Researcher: How does a helical minibinder grip a site made of loops, where small side chains, exposed backbone and a pair of cysteines sit beside charged groups? The target is an LppP/LprE family lipoprotein from Nocardia, or possibly one domain of it.

Target sequence: MTSSPTDGLPATAGNGLCLDPGSDVVSGAITSLGPSVGGDPYRIDSATDAPVGSCPELLWVLATTPGGTASSPYHVLFFNHDGYLGTATSKATSYTSVVGSSDRAAQVRYRWLTGDDANCCPSGGPVVITYTLGSDGRTVTPNPSIPDEVANPDAPR

Starting binder: MRRRIRRLRRIIRRILRIFKRLAKRLSPEERKMFDDEMRKFEKWLKKALGKAAANGDDEETKEMLQEIKIRFEEFLKILYLNFLRKLFQ

Modelled complex:
């Protein structure tokens, strides 16, 4: 990878990290989510932790509500070196984790409730979706396609 | 391995009895919601422990028991945060 912008720091950078949770870009992206259905603001749960000098082209934040559980709402936010790209899914999802990442991709694992499941104990999934940053540096594409159960968690099933 | 399964079942049931006793202090509507979650978990638990007891491979059984412990801890957290925390405030 010798293409621009490897010579500069990502817009998310700060304090020696490629993605600084306190940066204006990251804070603004989190704020743009608005409150969760329950009224709580989103907070960072985990994020790209690469130090400056090792910045991937695709950076991510996993956000959820304060004091939450696995059943709480989550969003996965993506960034390139220029700024915020949007969320992995338009709606918040539950039982969501980032299980791997690389220079241009992140793997997100989802589970969902089916039937008479207890909230601790989703029987739907797991599915792992790889979100890949395209050659344009802006388009983030899921593979496989996002299942309806993930995209529309509130739909009756 | 079956001895470990029985011990885990016993520990879980003892803790759930404590939570059920605390739930008697909830309003009727909240108690109904608590009982529904408990019923769902206990149904899941019976199935999960049954699968572990029927498994012949000790390593697979260890993984099943670890999963049961993780789900149980999550269940207790959900019960506390959604129902019981207010009783201690």

Modeller: The binder's second and third helices face the target's loops around Thr69 and Cys120. All structures and binding effects here are computed, not measured. Mutations are always in the binder, and each candidate is compared with the parent, the best design so far.

Researcher: Take Glu37→Asn/Lys40→Ser. Glu37 hydrogen-bonds to the backbone of target Asn119, and Lys40 lies along target Asp116, Asp117 and Ala118.

Modeller: Predicted affinity decreases sharply, and no reliable binding arrangement emerges. Both replacements are shorter and uncharged, so they may fail to reach this loop, but their effects can't be separated.

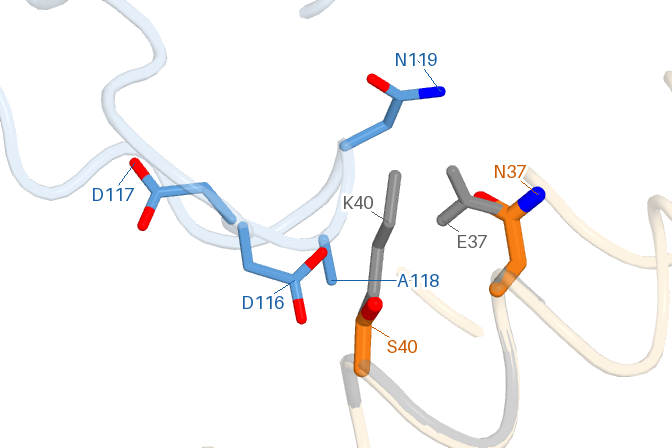
Glu37→Asn/Lys40→Ser overlaid on the parent's pose by target Asp116 to Asn119, with old side chains gray, new ones orange and target residues blue. The close-ups each come from a single predicted structure, whose polar contacts are dashed; the text goes by what most predictions agree on, which may be fewer bonds.

Researcher: What about Glu37→His alone, at that same contact with target Asn119?

Modeller: It is predicted to bind more weakly. His37 only grazes Asn119, although binder Lys43 gains a salt bridge to target Asp116. Losing glutamate's backbone hydrogen bond is the likely cost.

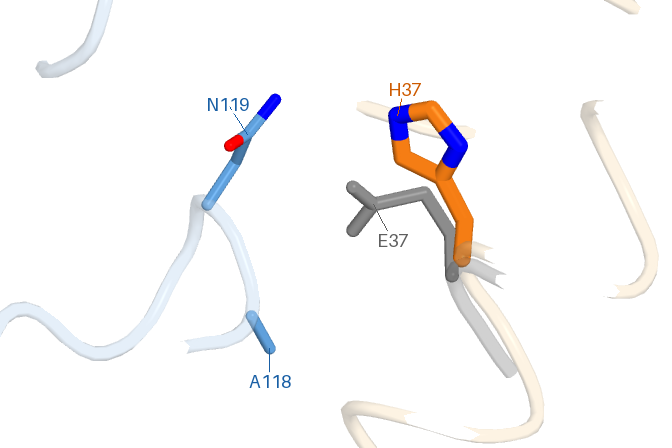
Glu37→His beside target Ala118 and Asn119.

Researcher: And Trp44→Tyr/Ile78→Trp? Trp44 rests on target Cys121, while Ile78 meets target Thr69, Asn119 and Cys120.

Modeller: Predicted affinity increases, so this becomes the parent. Tyr44 keeps the Cys121 contact, and Trp78 spans Thr69 and Asn119. Binder Arg71 and Lys77 gain hydrogen bonds to the backbone of target Pro122 and Gly68, respectively. The exchange of bulk may seat the helices better, though neither mutation can take sole credit.

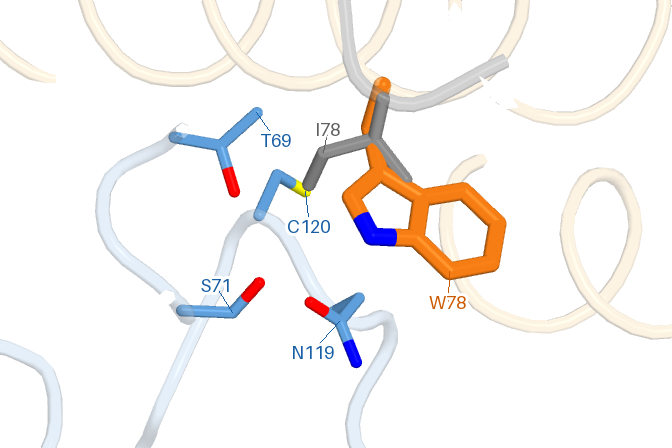
Ile78→Trp among target Thr69, Ser71, Asn119 and Cys120.

Researcher: Next is Glu74→Arg. The glutamate hydrogen-bonds to the backbone of target Ala70 and touches target Cys120.

Modeller: This candidate is predicted to bind far more weakly, with no dependable placement on the target. A carboxylate can accept a hydrogen bond from a backbone NH. Arginine can't, and it is probably too long as well.

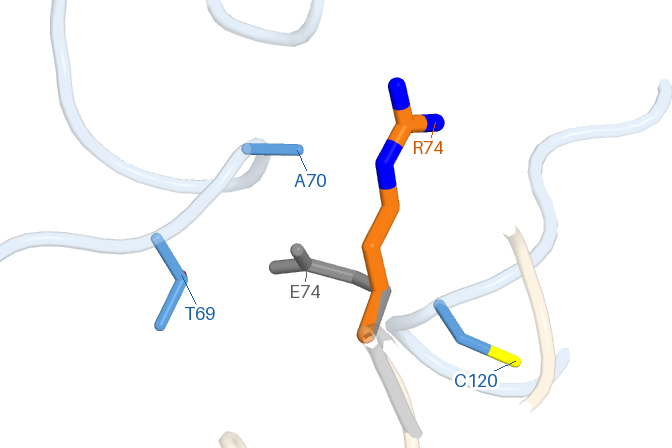
Glu74→Arg superimposed on the parent's pose near target Thr69, Ala70 and Cys120.

Researcher: What of Arg39→Asn/Glu67→Arg? Arg39 forms a salt bridge with target Asp116, and Glu67 just brushes target Arg111.

Modeller: There is a large decrease in predicted affinity, and the binding geometry becomes uncertain. The pair removes a salt bridge and may set a positive charge against Arg111, but neither effect is isolated.

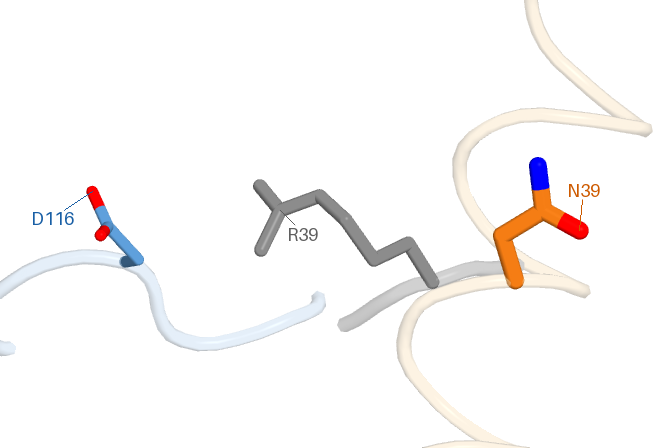
Arg39→Asn with target Asp116.

Researcher: Consider Glu37→Pro/Phe41→Leu. Glu37 meets target Ala118 and Asn119, and Phe41 covers target Cys120 and Cys121.

Modeller: Predicted affinity decreases steeply, leaving no convincing complex. Proline can't supply glutamate's hydrogen bond and tends to disrupt helices, while leucine lacks a broad ring. Either or both could be responsible.

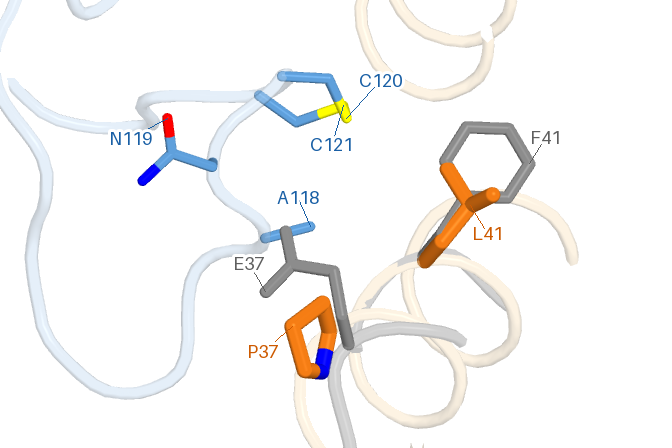
Glu37→Pro/Phe41→Leu laid onto the parent's pose, with target Ala118 to Cys121.

Researcher: Then what does Phe41→Leu do by itself, over those target cysteines?

Modeller: It is predicted to bind more weakly, though less drastically than the pair. Leu41 only skims target Ala118 and Cys120. Aromatic rings sit well against sulfur, and a smaller aliphatic group probably leaves that surface poorly covered.

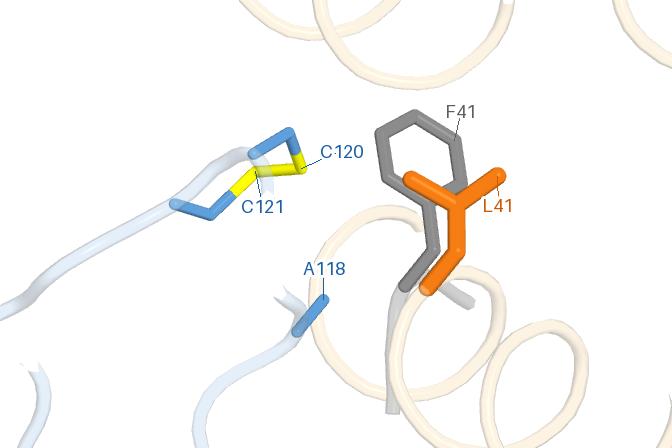
Phe41→Leu near target Ala118, Cys120 and Cys121.

Researcher: How about Glu74→Asp, shortening the acid that touches target Ala70 and Cys120?

Modeller: This one is predicted to bind more tightly and is carried forward. Asp74 keeps the Ala70 backbone bond while easing off Cys120, and binder Glu37 settles against target Asn119. A shorter, less flexible chain may make the same bond more economically.

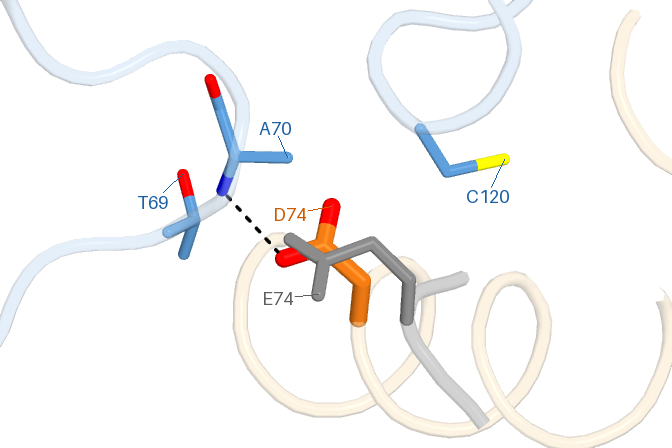
Glu74→Asp beside target Thr69, Ala70 and Cys120.

Researcher: Its neighbour Phe75 leans on target Cys120. What happens with Phe75→His?

Modeller: Predicted affinity increases, making this the new parent. His75 still meets Cys120, binder Glu37 adds a hydrogen bond to target Asn119, and binder Asp74 reaches target Thr69. The smaller, more polar ring may let its neighbours fit more closely.

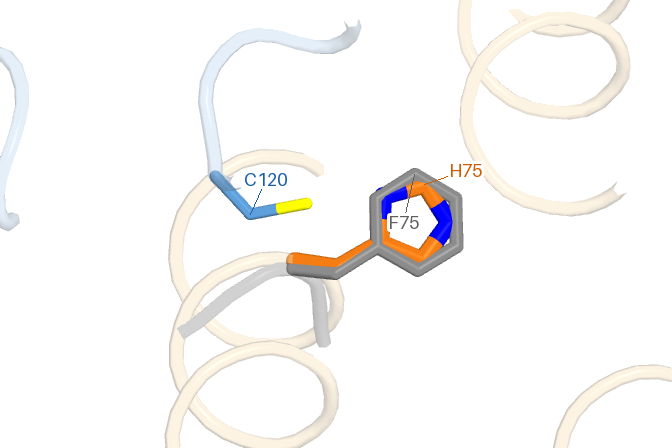
Phe75→His against target Cys120.

Researcher: Now Lys20→Arg/Arg71→Gly. Lys20 has no lasting target contact. Arg71 touches target Cys121 and bonds to the backbone of target Pro122, close to target Arg111.

Modeller: Predicted affinity is essentially unchanged, so the parent stays. Arg20 remains uninvolved, and Gly71 hardly reaches the cysteines. Relief from repulsion by Arg111 may offset the lost contacts.

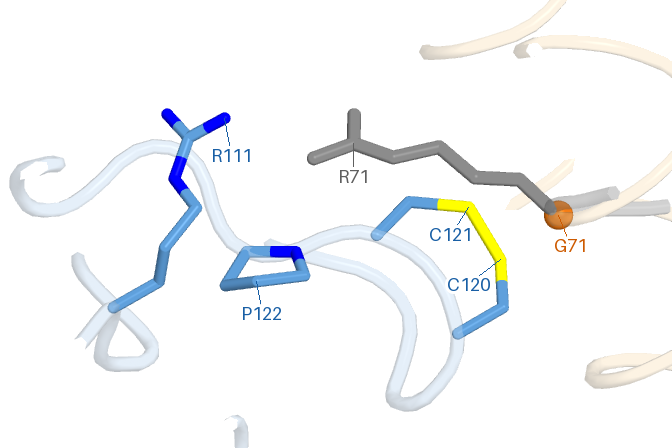
Arg71→Gly near target Arg111, Cys120, Cys121 and Pro122.

Researcher: And Asp74→Ser? The aspartate now nestles among target Thr69, Ala70 and Cys120, bonded to the Ala70 backbone.

Modeller: The candidate is predicted to bind much more weakly. Ser74 retains only Cys120, and binder Trp78 loses both its Thr69 contact and a hydrogen bond to target Ser71. A short hydroxyl apparently can't hold this loop as a carboxylate does.

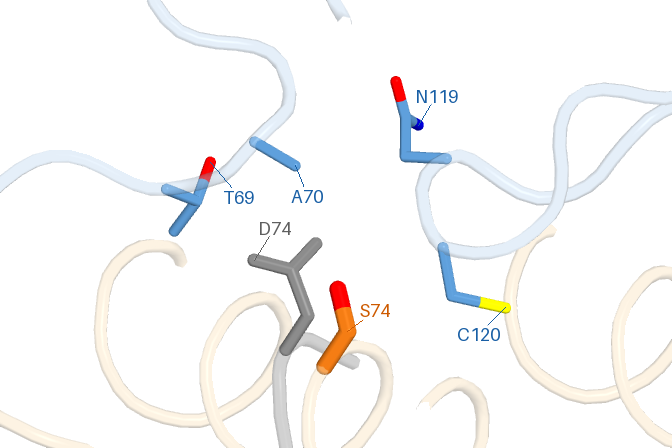
Asp74→Ser among target Thr69, Ala70, Asn119 and Cys120.

Researcher: What about Phe41→Met/Leu81→Met? Phe41 covers the target cysteines, whereas Leu81 lightly touches target Gly67 and Thr69.

Modeller: Predicted affinity decreases. Met41 only brushes target Ala118 and Cys120, and Met81 grazes Gly67. Despite new contacts elsewhere, binder Glu37 loses much of its hold around target Asn119. The resemblance to Leu41 points to the missing ring, though Met81 may contribute.

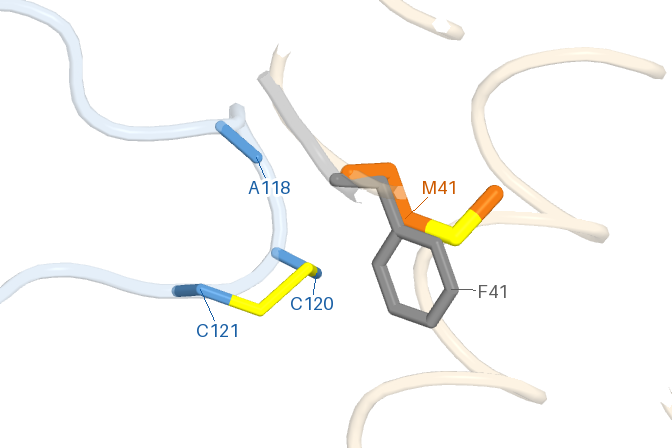
Phe41→Met near target Ala118, Cys120 and Cys121.

Researcher: Take Arg71→His, replacing the side chain that meets target Cys121 and Pro122 beside target Arg111.

Modeller: It is predicted to bind about as tightly as the parent. His71 lies against both target cysteines, giving up the Pro122 bond and the like-charge pairing. As with glycine, gains and losses may cancel.

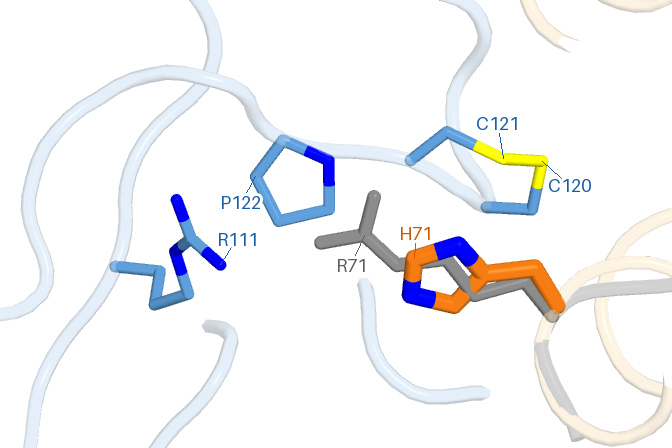
Arg71→His with target Arg111, Cys120, Cys121 and Pro122.

Researcher: With His75 present, what does Asp74→Glu do where aspartate meets target Thr69, Ala70 and Cys120?

Modeller: The reversion is predicted to bind more weakly. Glu74 keeps the Ala70 bond and the Cys120 contact but misses Thr69. Since the charge is identical, length seems to decide the fit.

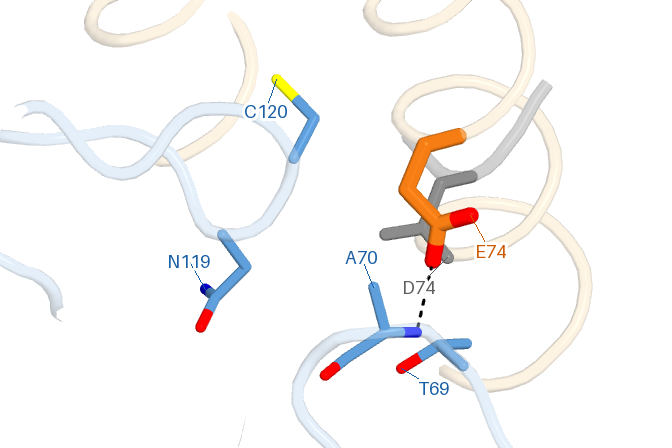
Asp74→Glu beside target Thr69, Ala70, Asn119 and Cys120.

Researcher: And Lys40→Asp/Arg71→Leu? Lys40 runs along target Asp116, Asp117 and Ala118, and Arg71 meets target Cys121 and Pro122.

Modeller: Predicted affinity decreases greatly. Asp40 keeps only Ala118, and Leu71 scarcely touches target Cys120. Binder Arg39 loses its salt bridge, and binder Glu37 loosens from target Asn119. Because position 71 tolerates other changes, an acid facing the target's aspartates is the likelier cause, though it isn't isolated.

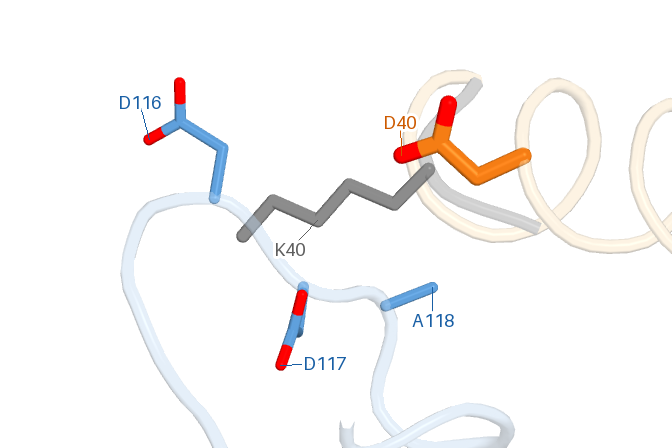
Lys40→Asp facing target Asp116, Asp117 and Ala118.

Researcher: What does Leu81→Lys do, given leucine's faint contact with target Gly67 and Thr69?

Modeller: Predicted affinity holds roughly steady, and the parent is kept. Lys81 hydrogen-bonds to the Gly67 backbone, while binder Asp74 slips off Thr69. A bond at the rim competes with water and probably adds little.

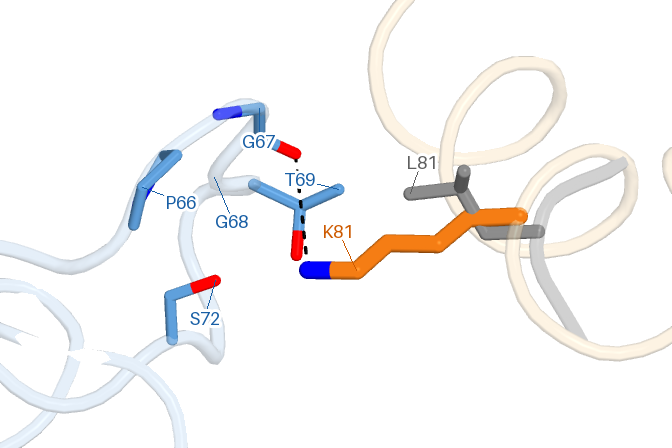
Leu81→Lys near target Pro66, Gly67, Gly68, Thr69 and Ser72.

Researcher: Consider Arg39→Asp/Phe41→Tyr, changing both the salt bridge to target Asp116 and the ring over the target cysteines.

Modeller: There is no clear change in predicted affinity, so neither is adopted. Asp39 makes no persistent contact, while Tyr41 still covers both cysteines. The salt bridge looks dispensable unless tyrosine compensates. That casts suspicion on Glu67→Arg in the earlier pairing with Arg39→Asn.

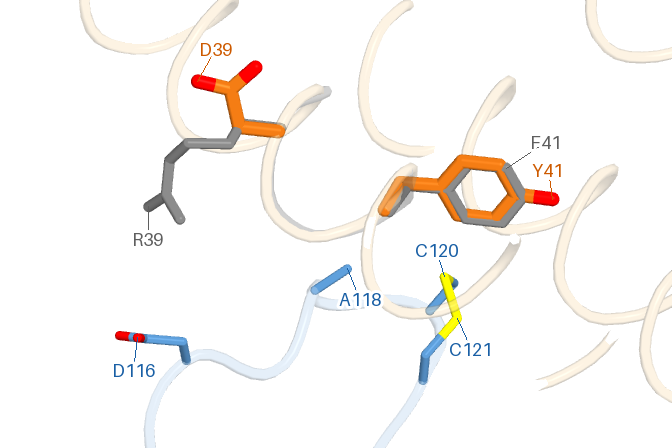
Arg39→Asp/Phe41→Tyr with target Asp116, Ala118, Cys120 and Cys121.

Researcher: What about Asp74→Pro, where aspartate bonds to the backbone of target Ala70?

Modeller: It is predicted to bind far more weakly. Pro74 has no stable target contact, and the interface rearranges: binder Phe41 leaves target Cys121, and binder Trp78 bonds to target Asn119. Proline removes the carboxylate and probably distorts the helix too.

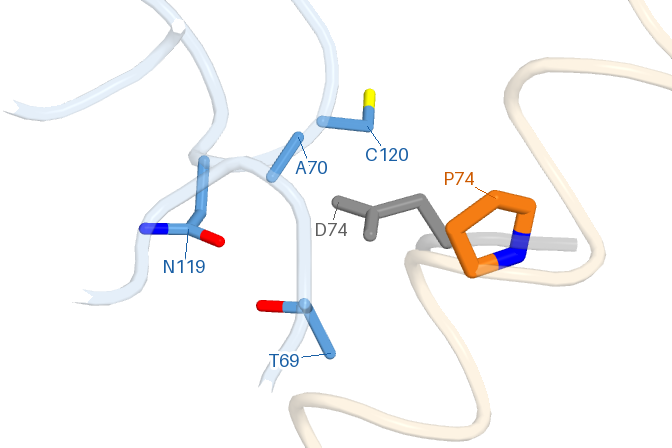
Asp74→Pro near target Thr69, Ala70, Asn119 and Cys120.

Researcher: Which design comes out best overall?

Modeller: The one carrying Trp44→Tyr/Glu74→Asp/Phe75→His/Ile78→Trp. It is predicted to bind far more tightly than the starting binder, with a confidently modelled interface.

Final binder: MRRRIRRLRRIIRRILRIFKRLAKRLSPEERKMFDDEMRKFEKYLKKALGKAAANGDDEETKEMLQEIKIRFEDHLKWLYLNFLRKLFQ

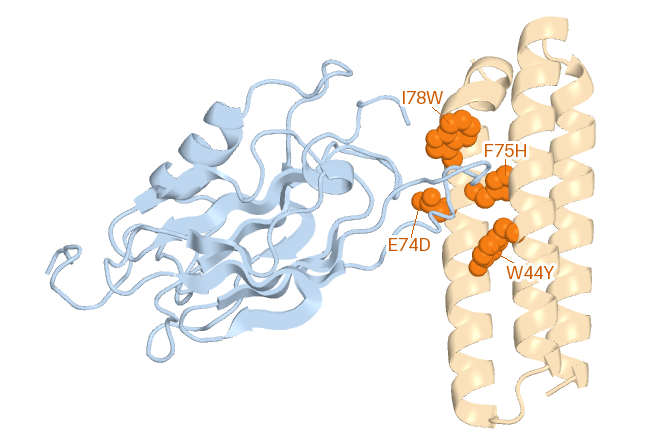
The whole final complex, with the target pale blue, the binder pale orange and side chains that differ from the start as orange spheres.

Researcher: So what does this target want from a binder?

Modeller: The predictions favor a short carboxylate at binder position 74, bonded to the backbone of target Ala70, and glutamate at 37, engaging target Asn119. Over the target cysteines they favor an aromatic ring at 41 and histidine at 75. Tyr44 and Trp78 help as a pair, with Trp78 bridging both target loops. Lysine at 40 seems suited to the target's aspartates, although it never changes alone. Binder positions 39, 71 and 81 look more forgiving.

The predictions argue against arginine, serine or proline at 74, histidine at 37 and aliphatic replacements at 41. More tentatively, they disfavor proline at 37, an acid at 40 and a positive charge at binder position 67, near target Arg111.